User: The target is a winged helix-turn-helix domain-containing protein from Nocardioides.

Target sequence: MALTNGTRKRTPQTEFKPYIVALLQEVGGEQHVDDLFAELEARMEPILLPGDYETMPPQNEVRWRYNARWARKALVDDGLLMPPRRPGFWELTSEGRAIIVD

Starting nanobody, numbered sequentially: QVQLVETGGGSVQAGDSLTLSCAASERISSINRIGWYRQVPGKEREPVAALDVRTGRTNYADSVEGRFTISRDNAKNTMYLRMSSLKPEDTAVYYCAAARGPTPARWKTYWGQGTQVTVSS

The predicted pose of the binder on its target:
Amino acid sequence: MALTNGTRKRTPQTEFKPYIVALLQEVGGEQHVDDLFAELEARMEPILLPGDYETMPPQNEVRWRYNARWARKALVDDGLLMPPRRPGFWELTSEGRAIIVD
Amino acid sequence: QVQLVETGGGSVQAGDSLTLSCAASERISSINRIGWYRQVPGKEREPVAALDVRTGRTNYADSVEGRFTISRDNAKNTMYLRMSSLKPEDTAVYYCAAARGPTPARWKTYWGQGTQVTVSS
Repeated sequence: MALTNGTRKRTPQTEFKPYIVALLQEVGGEQHVDDLFAELEARMEPILLPGDYETMPPQNEVRWRYNARWARKALVDDGLLMPPRRPGFWELTSEGRAIIVD
Repeated sequence: QVQLVETGGGSVQAGDSLTLSCAASERISSINRIGWYRQVPGKEREPVAALDVRTGRTNYADSVEGRFTISRDNAKNTMYLRMSSLKPEDTAVYYCAAARGPTPARWKTYWGQGTQVTVSS
């Protein structure tokens, strides 16, 4: 469930994948990353850990956002999300829209 | 924990309509997402349609969009797949599916036993 990263625990990257898919399915298959991150944080709040809120150099992005972006890449590789094609938008593929996540 | 039973399959001709039903052992309101998959022998199951129970939003595979409609009747604990303009390519075993759990990372998917749909040209 949780990963230890030296001084603080963090949520495993793989936990983000089903939340991302479920969220995008619920909002109609696509969402701008700003709105997606706000909603994703709210939904994942019960499982986010202190290490998830540390900032990541050099961009100083919050760790959970960084891990969510890597989960997106994994979802693109799985064929569930579209490769980037509209600036700032995350989009499900046809398959991604129709699956039942588990 | 969630038992699903499909009915309504059968043999029809191309262009016909058919409605599949799936009775659930749990109230639909306790389920997060419901859906239909289908499987042609020798191939993997493929998603066909899904419905988010909380929002009512539906999603369809490209091959069936505009022809199939997923719905539910909460009072009867039953979900449906209305299939119109059926094609021979829609021939498959159809499975209903339900995902339930406290969080998306913890959802478990429950499957029915399947019902055969055969579409003749």

Reply: All structures and binding outcomes here come from computed predictions rather than measurements.

User: Is the binder's Arg57 to Asn a neutral change as far as binding goes?

Reply: No, it is predicted to be detrimental. Arg57, in CDR2, hydrogen-bonds to the backbone of the target's Glu26 and lies along Glu26, Val27 and Gly28. With Asn, the complex cannot be modelled reliably. The shorter, uncharged side chain may be unable to cover that stretch.

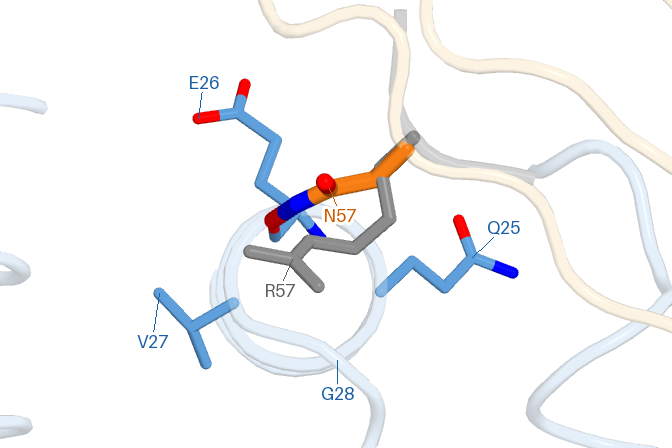
Arg57 to Asn near target Gln25 to Gly28, with the old side chain gray, the new one orange and target residues blue. Dashes in these pictures mark polar contacts in a single prediction; the text goes by what most predictions agree on, which may be fewer bonds.

User: Verdict on Arg54 to Glu?

Reply: Detrimental, by prediction. This CDR2 arginine forms a salt bridge with the target's Glu26, though it also sits near the target's positive Arg43. The variant has no dependable placement. Putting another acid near Glu26, alongside the binder's Asp52, may concentrate too much negative charge.

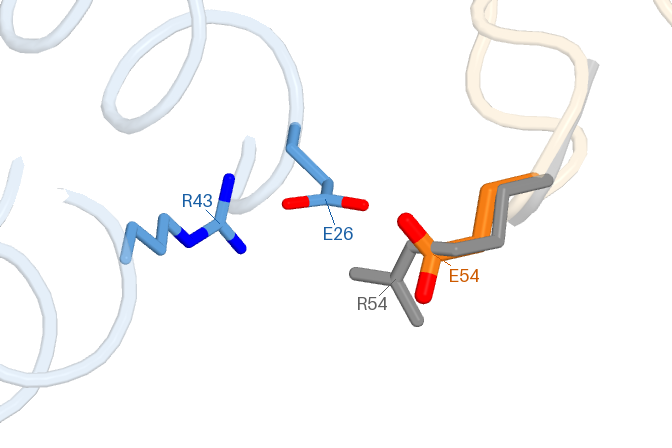
Arg54 to Glu, overlaid on the earlier pose, with target Glu26 and Arg43.

User: Is binding preserved with Asp52 to Ile?

Reply: Preserved and greatly improved, the prediction says. Asp52, in CDR2, holds a negative charge near the target's Glu26, whereas Ile rests against Gln25 and Glu26. The binder's Arg33 also trades backbone hydrogen bonds to target Arg97 and Ile99 for one to Ala22 and a salt bridge with Glu26. Relieved repulsion and a snug nonpolar contact probably both help. This becomes the best design so far.

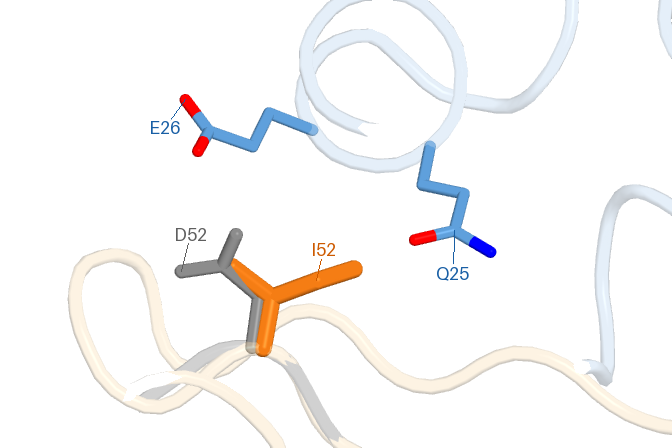
Asp52 to Ile, with target Gln25 and Glu26.

User: Are Ile34 to Met and Asn59 to His together a neutral change?

Reply: No, they are predicted to be beneficial, and both are kept. In CDR2, His59 retains Asn's contact with the target's Arg97, reaches Gly28 and hydrogen-bonds to the Gln25 backbone. Residue 34, in CDR1, only grazes target Ile100 either way. The binder's Thr109 also replaces Trp107 against target Val101. His59 makes the more visible difference, but neither mutation is tested alone.

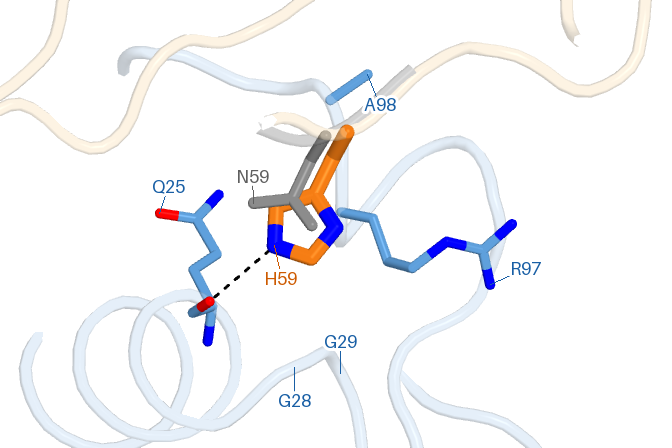
Asn59 to His, with target Gln25, Gly28, Arg97 and Ala98.

User: Verdict on Arg54 to Glu with His59 to Gly?

Reply: Beneficial in the prediction, making this the best design so far. The contacts don't explain it well. Glu54 swaps the salt bridge with target Glu26 for a like-charge approach, and Gly59 gives up histidine's hydrogen bond and packing. The binder's Thr55 does gain contact with Glu26. Glu54 may be tolerable now that Asp52 is gone, and it ends the repulsion with target Arg43, but the credit cannot be divided.

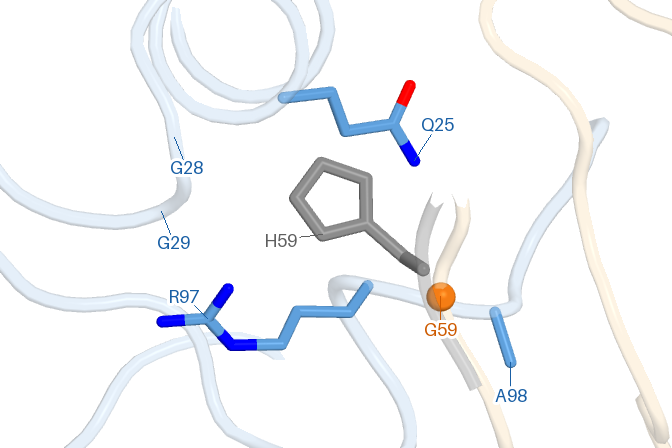
His59 to Gly, with target Gln25, Gly28, Arg97 and Ala98.

User: Is binding preserved with Ile52 to Trp and Pro104 to Arg?

Reply: No, predicted binding falls sharply, and no trustworthy arrangement emerges. Ile52 fits against the target's Gln25 and Glu26, where Trp may be too bulky. Pro104, in CDR3, sits on target Pro18, Tyr19 and Ala22, a largely nonpolar helix face that seems ill suited to a long, charged side chain. Either mutation could be responsible.

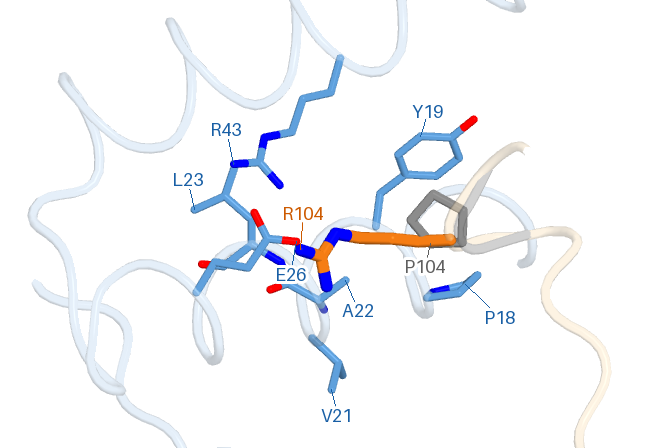
Pro104 to Arg, overlaid on the earlier pose, with target Pro18, Tyr19 and Ala22.

User: Is Thr109 to Ser a neutral change?

Reply: Yes, it is predicted to be neutral. This CDR3 residue touches the target's Val101 as either Thr or Ser, and the binder's Trp111 now joins in. Threonine's extra methyl group appears dispensable. With no clear gain, Thr109 stays.

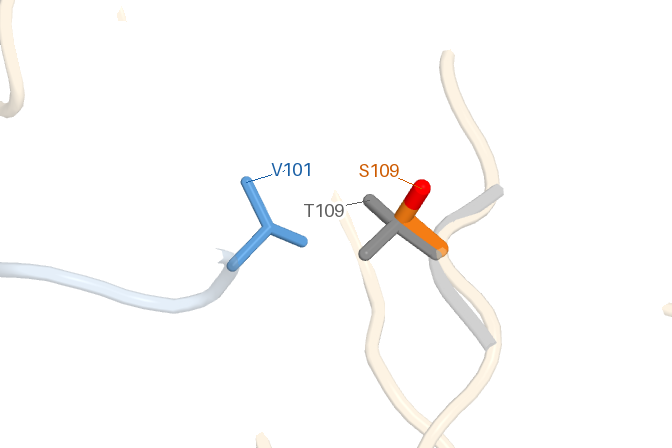
Thr109 to Ser, with target Val101.

User: Verdict on Gly35 to Glu with Trp107 to Phe?

Reply: Strongly detrimental by prediction, leaving the binder's position uncertain. Gly35, in CDR1, just brushes the target's Ile100, so Glu may force a charge into a tight, nonpolar spot. Trp107, in CDR3, leans on target Ala22, which the smaller Phe might cover less well. Their effects cannot be separated.

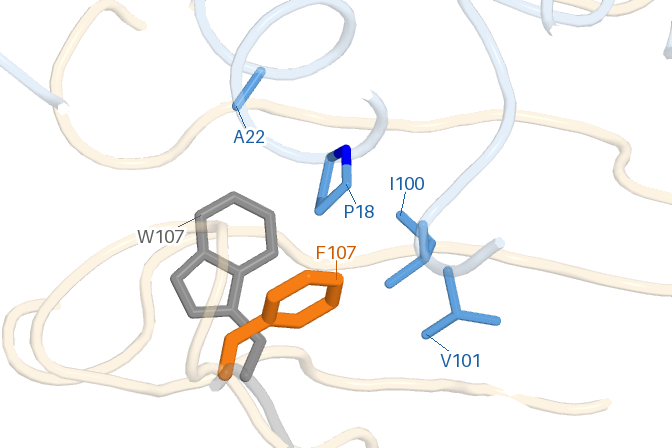
Trp107 to Phe, overlaid on the earlier pose, with target Pro18, Ala22, Ile100 and Val101.

User: Is binding preserved in the Arg57 to Lys variant?

Reply: Yes, predicted binding is essentially preserved. Lys keeps the hydrogen bond to the target's Glu26 backbone and the contacts with Val27 and Gly28, and also lies against Glu26. Considering the result with Asn, a long, positive side chain seems to be what suits this position. Arg57 remains, as Lys offers no clear advantage.

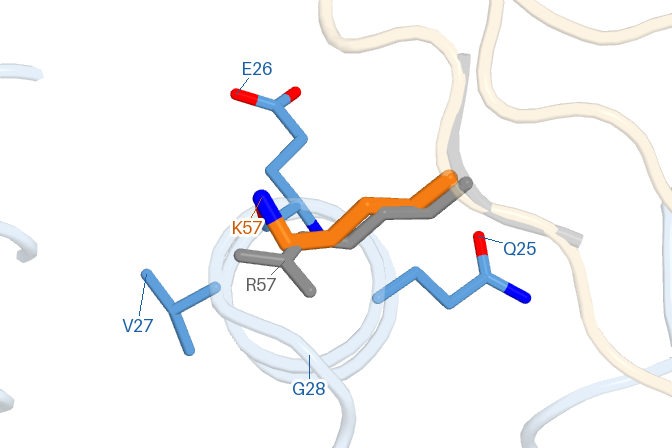
Arg57 to Lys, with target Gln25 to Gly28.

User: Are Gly59 to Glu and Pro104 to Met a neutral pair?

Reply: No, they are predicted to be highly detrimental, and the modelled complex is unreliable. Gly59 only skims the target's Arg97 and Ala98. Since the position also accommodates Asn and His, size alone is an unlikely objection to Glu, though charge could be. Met is nonpolar but lacks the rigid ring that Pro104 sets against target Pro18, Tyr19 and Ala22. Both proline replacements accompany large losses, but each comes with another mutation.

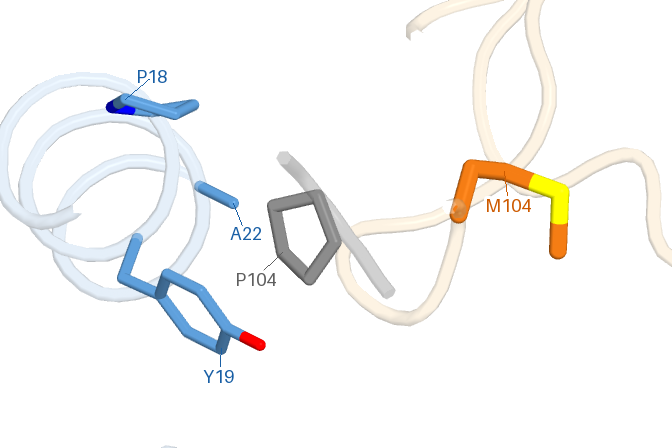
Pro104 to Met, overlaid on the earlier pose, with target Pro18, Tyr19 and Ala22.

User: Verdict on Glu54 to Asp with Thr55 to Val?

Reply: Neutral, as computed, so neither is adopted. Asp54 still places a negative charge near the target's Glu26, and Val55 touches Glu26 as Thr does. These conservative CDR2 swaps suggest that neither the acid's length nor threonine's hydroxyl matters much.

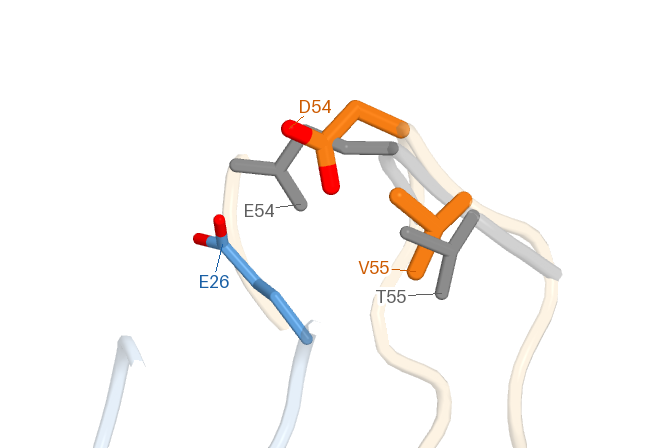
Glu54 to Asp and Thr55 to Val, with target Glu26.

User: Is binding preserved with Arg57 to Lys and the binder's Ala98 to Pro?

Reply: No, it is predicted to drop steeply, with no credible binding geometry. Lys57 alone is neutral and keeps its hold on the target's Glu26 backbone, which points to Pro98. The binder's Ala98, at the base of CDR3, scarcely meets target Ile100. Proline restricts the backbone and removes an amide hydrogen, so it may distort the loop.

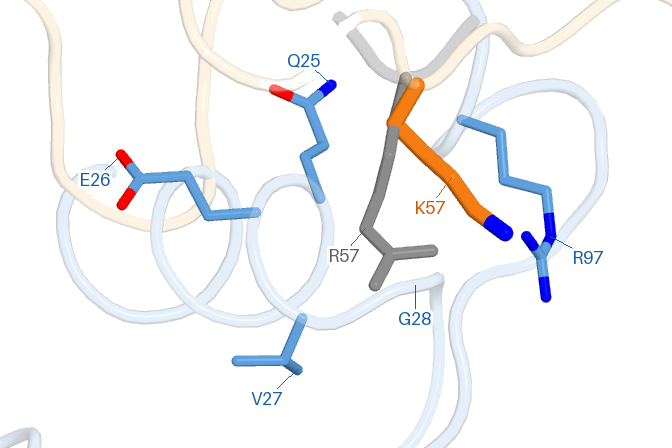
Arg57 to Lys, overlaid on the earlier pose, with target Gln25 to Gly28 and Arg97.

User: Is Ile52 to Val with Arg57 to Lys a neutral change?

Reply: Yes, neutral in the prediction, so the best design so far stands. Val52 keeps isoleucine's contacts with the target's Gln25 and Glu26, suggesting that a smaller branched side chain suffices. Lys57 now touches only Gly28, so its backbone hydrogen bond appears not to be essential. Elsewhere, the binder's Tyr37 loses a hydrogen bond to target Val101, while Thr109 gains one to target Asp102.

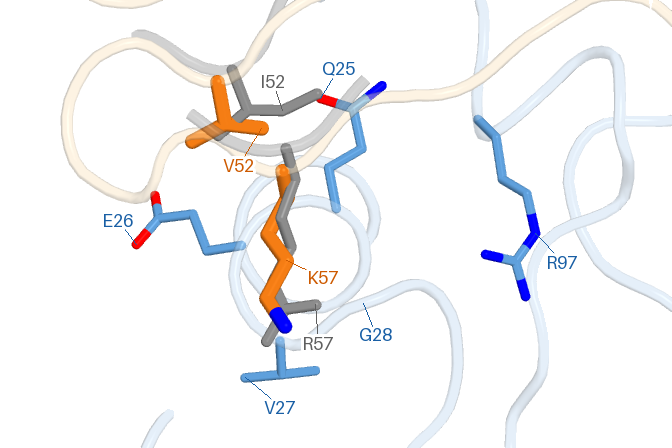
Ile52 to Val and Arg57 to Lys, with target Gln25 to Gly28 and Arg97.

User: Verdict on Arg33 to Leu with Met34 to Val?

Reply: Very detrimental, according to the prediction, and no convincing complex forms. Arg33, in CDR1, hydrogen-bonds to the target's Gln25 and the Ala22 backbone, pairs with Glu26 and presses on Ile100. Leu can supply none of those polar links. Met34 is marginal to the interface, so losing Arg33 is the likelier cause, though it is not isolated.

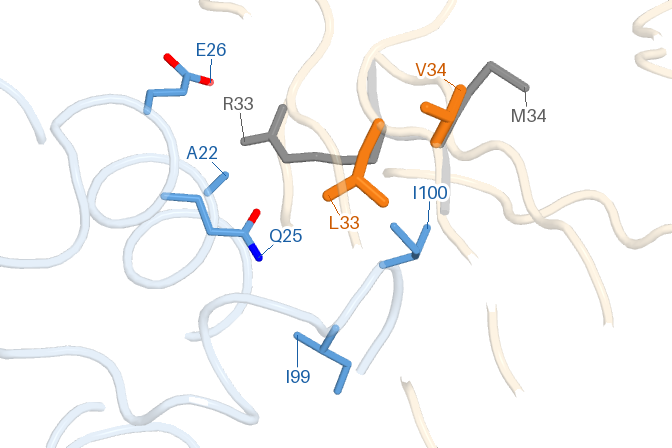
Arg33 to Leu and Met34 to Val, overlaid on the earlier pose, with target Ala22, Gln25, Glu26 and Ile100.

User: Is binding preserved with Ile52 to Asn and Glu54 to Arg?

Reply: No, predicted binding is much reduced. Arg54 regains its salt bridge with the target's Glu26, along with its closeness to Arg43, but Asn52 hardly reaches Gln25 and Glu26. The binder's Arg33 leaves Ala22 and Glu26 and returns to the backbone of target Arg97 and Ile99. Since Arg54 works well alongside Ile52 earlier, Asn is the main suspect. Removing Asp52's charge seems insufficient without nonpolar packing.

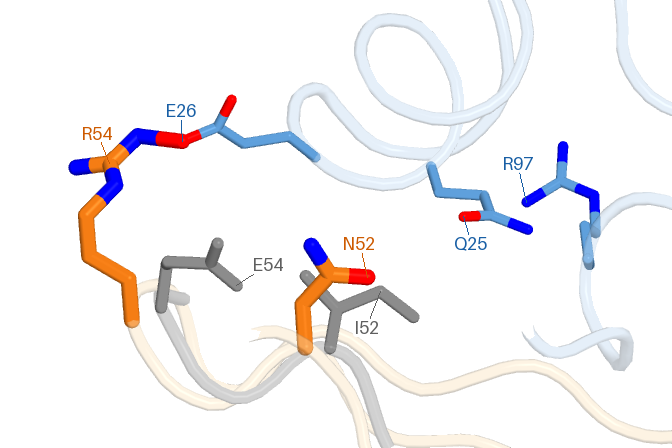
Ile52 to Asn and Glu54 to Arg, with target Gln25, Glu26 and Arg97.

User: Are Ile52 to Asn and Arg57 to Ser together neutral?

Reply: No, the predicted loss is large, and the binder shifts on the target. Asn52 makes only a faint contact with target Glu26. Ser57 gives up arginine's hold on Glu26, Val27 and Gly28, and merely brushes Gln25. The binder's Thr55 also leaves Glu26, while Tyr37 and Thr109 lose their links to target Val101. Both mutations plausibly loosen CDR2.

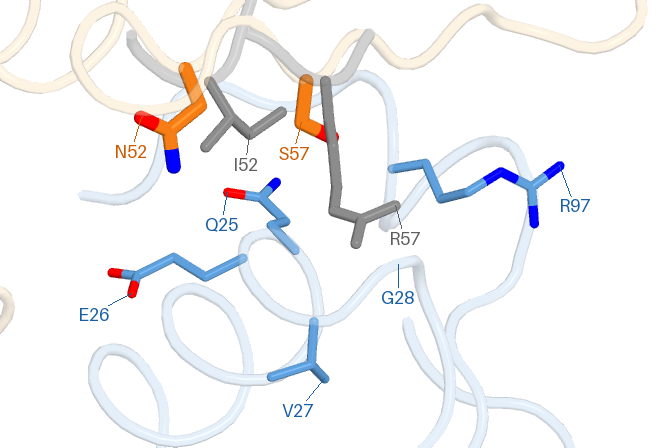
Ile52 to Asn and Arg57 to Ser, with target Gln25 to Gly28 and Arg97.

User: Which design is best overall, and what does this target want from a binder?

Reply: The best carries Ile34 to Met, Asp52 to Ile, Arg54 to Glu and Asn59 to Gly. It is predicted to bind far better than the starting nanobody, with a confidently modelled interface.

Its sequence: QVQLVETGGGSVQAGDSLTLSCAASERISSINRMGWYRQVPGKEREPVAALIVETGRTGYADSVEGRFTISRDNAKNTMYLRMSSLKPEDTAVYYCAAARGPTPARWKTYWGQGTQVTVSS

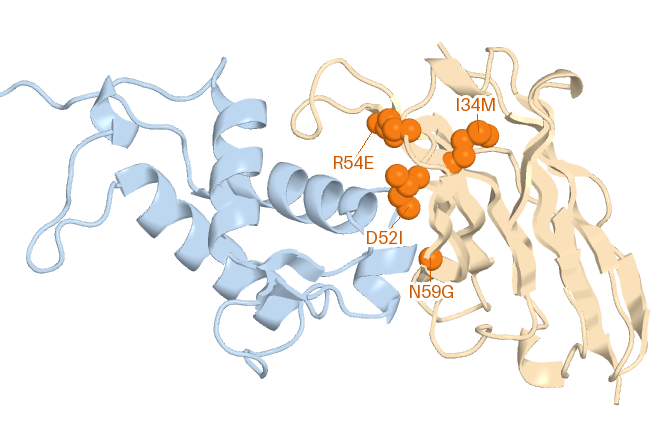
The whole final complex, with the target pale blue, the binder pale orange and side chains that differ from the start as orange spheres.

The predictions favor a branched, nonpolar Ile or Val at binder position 52, against the target's Gln25 and Glu26. They also favor a long, positive Arg or Lys at 57, near target Gly28. Paired mutations suggest keeping Arg33 for its polar links to target Ala22, Gln25 and Glu26, and keeping Pro104 and Trp107 on the helix face from Pro18 to Ala22.

Other contacts go untested: the binder's Arg106 pairs with target Glu15, and framework residues Tyr37, Pro47 and Asp62 meet the target between Ser94 and Val101. Binder positions 55 and 109 accept conservative swaps, while the preferred charge at 54 seems to depend on its neighbors.

The predictions argue against Asp or Asn at 52, short polar residues at 57, acids at both 52 and 54, and proline at binder position 98. Trp52, Glu35 and Glu59 are also suspect, though each appears only alongside another mutation.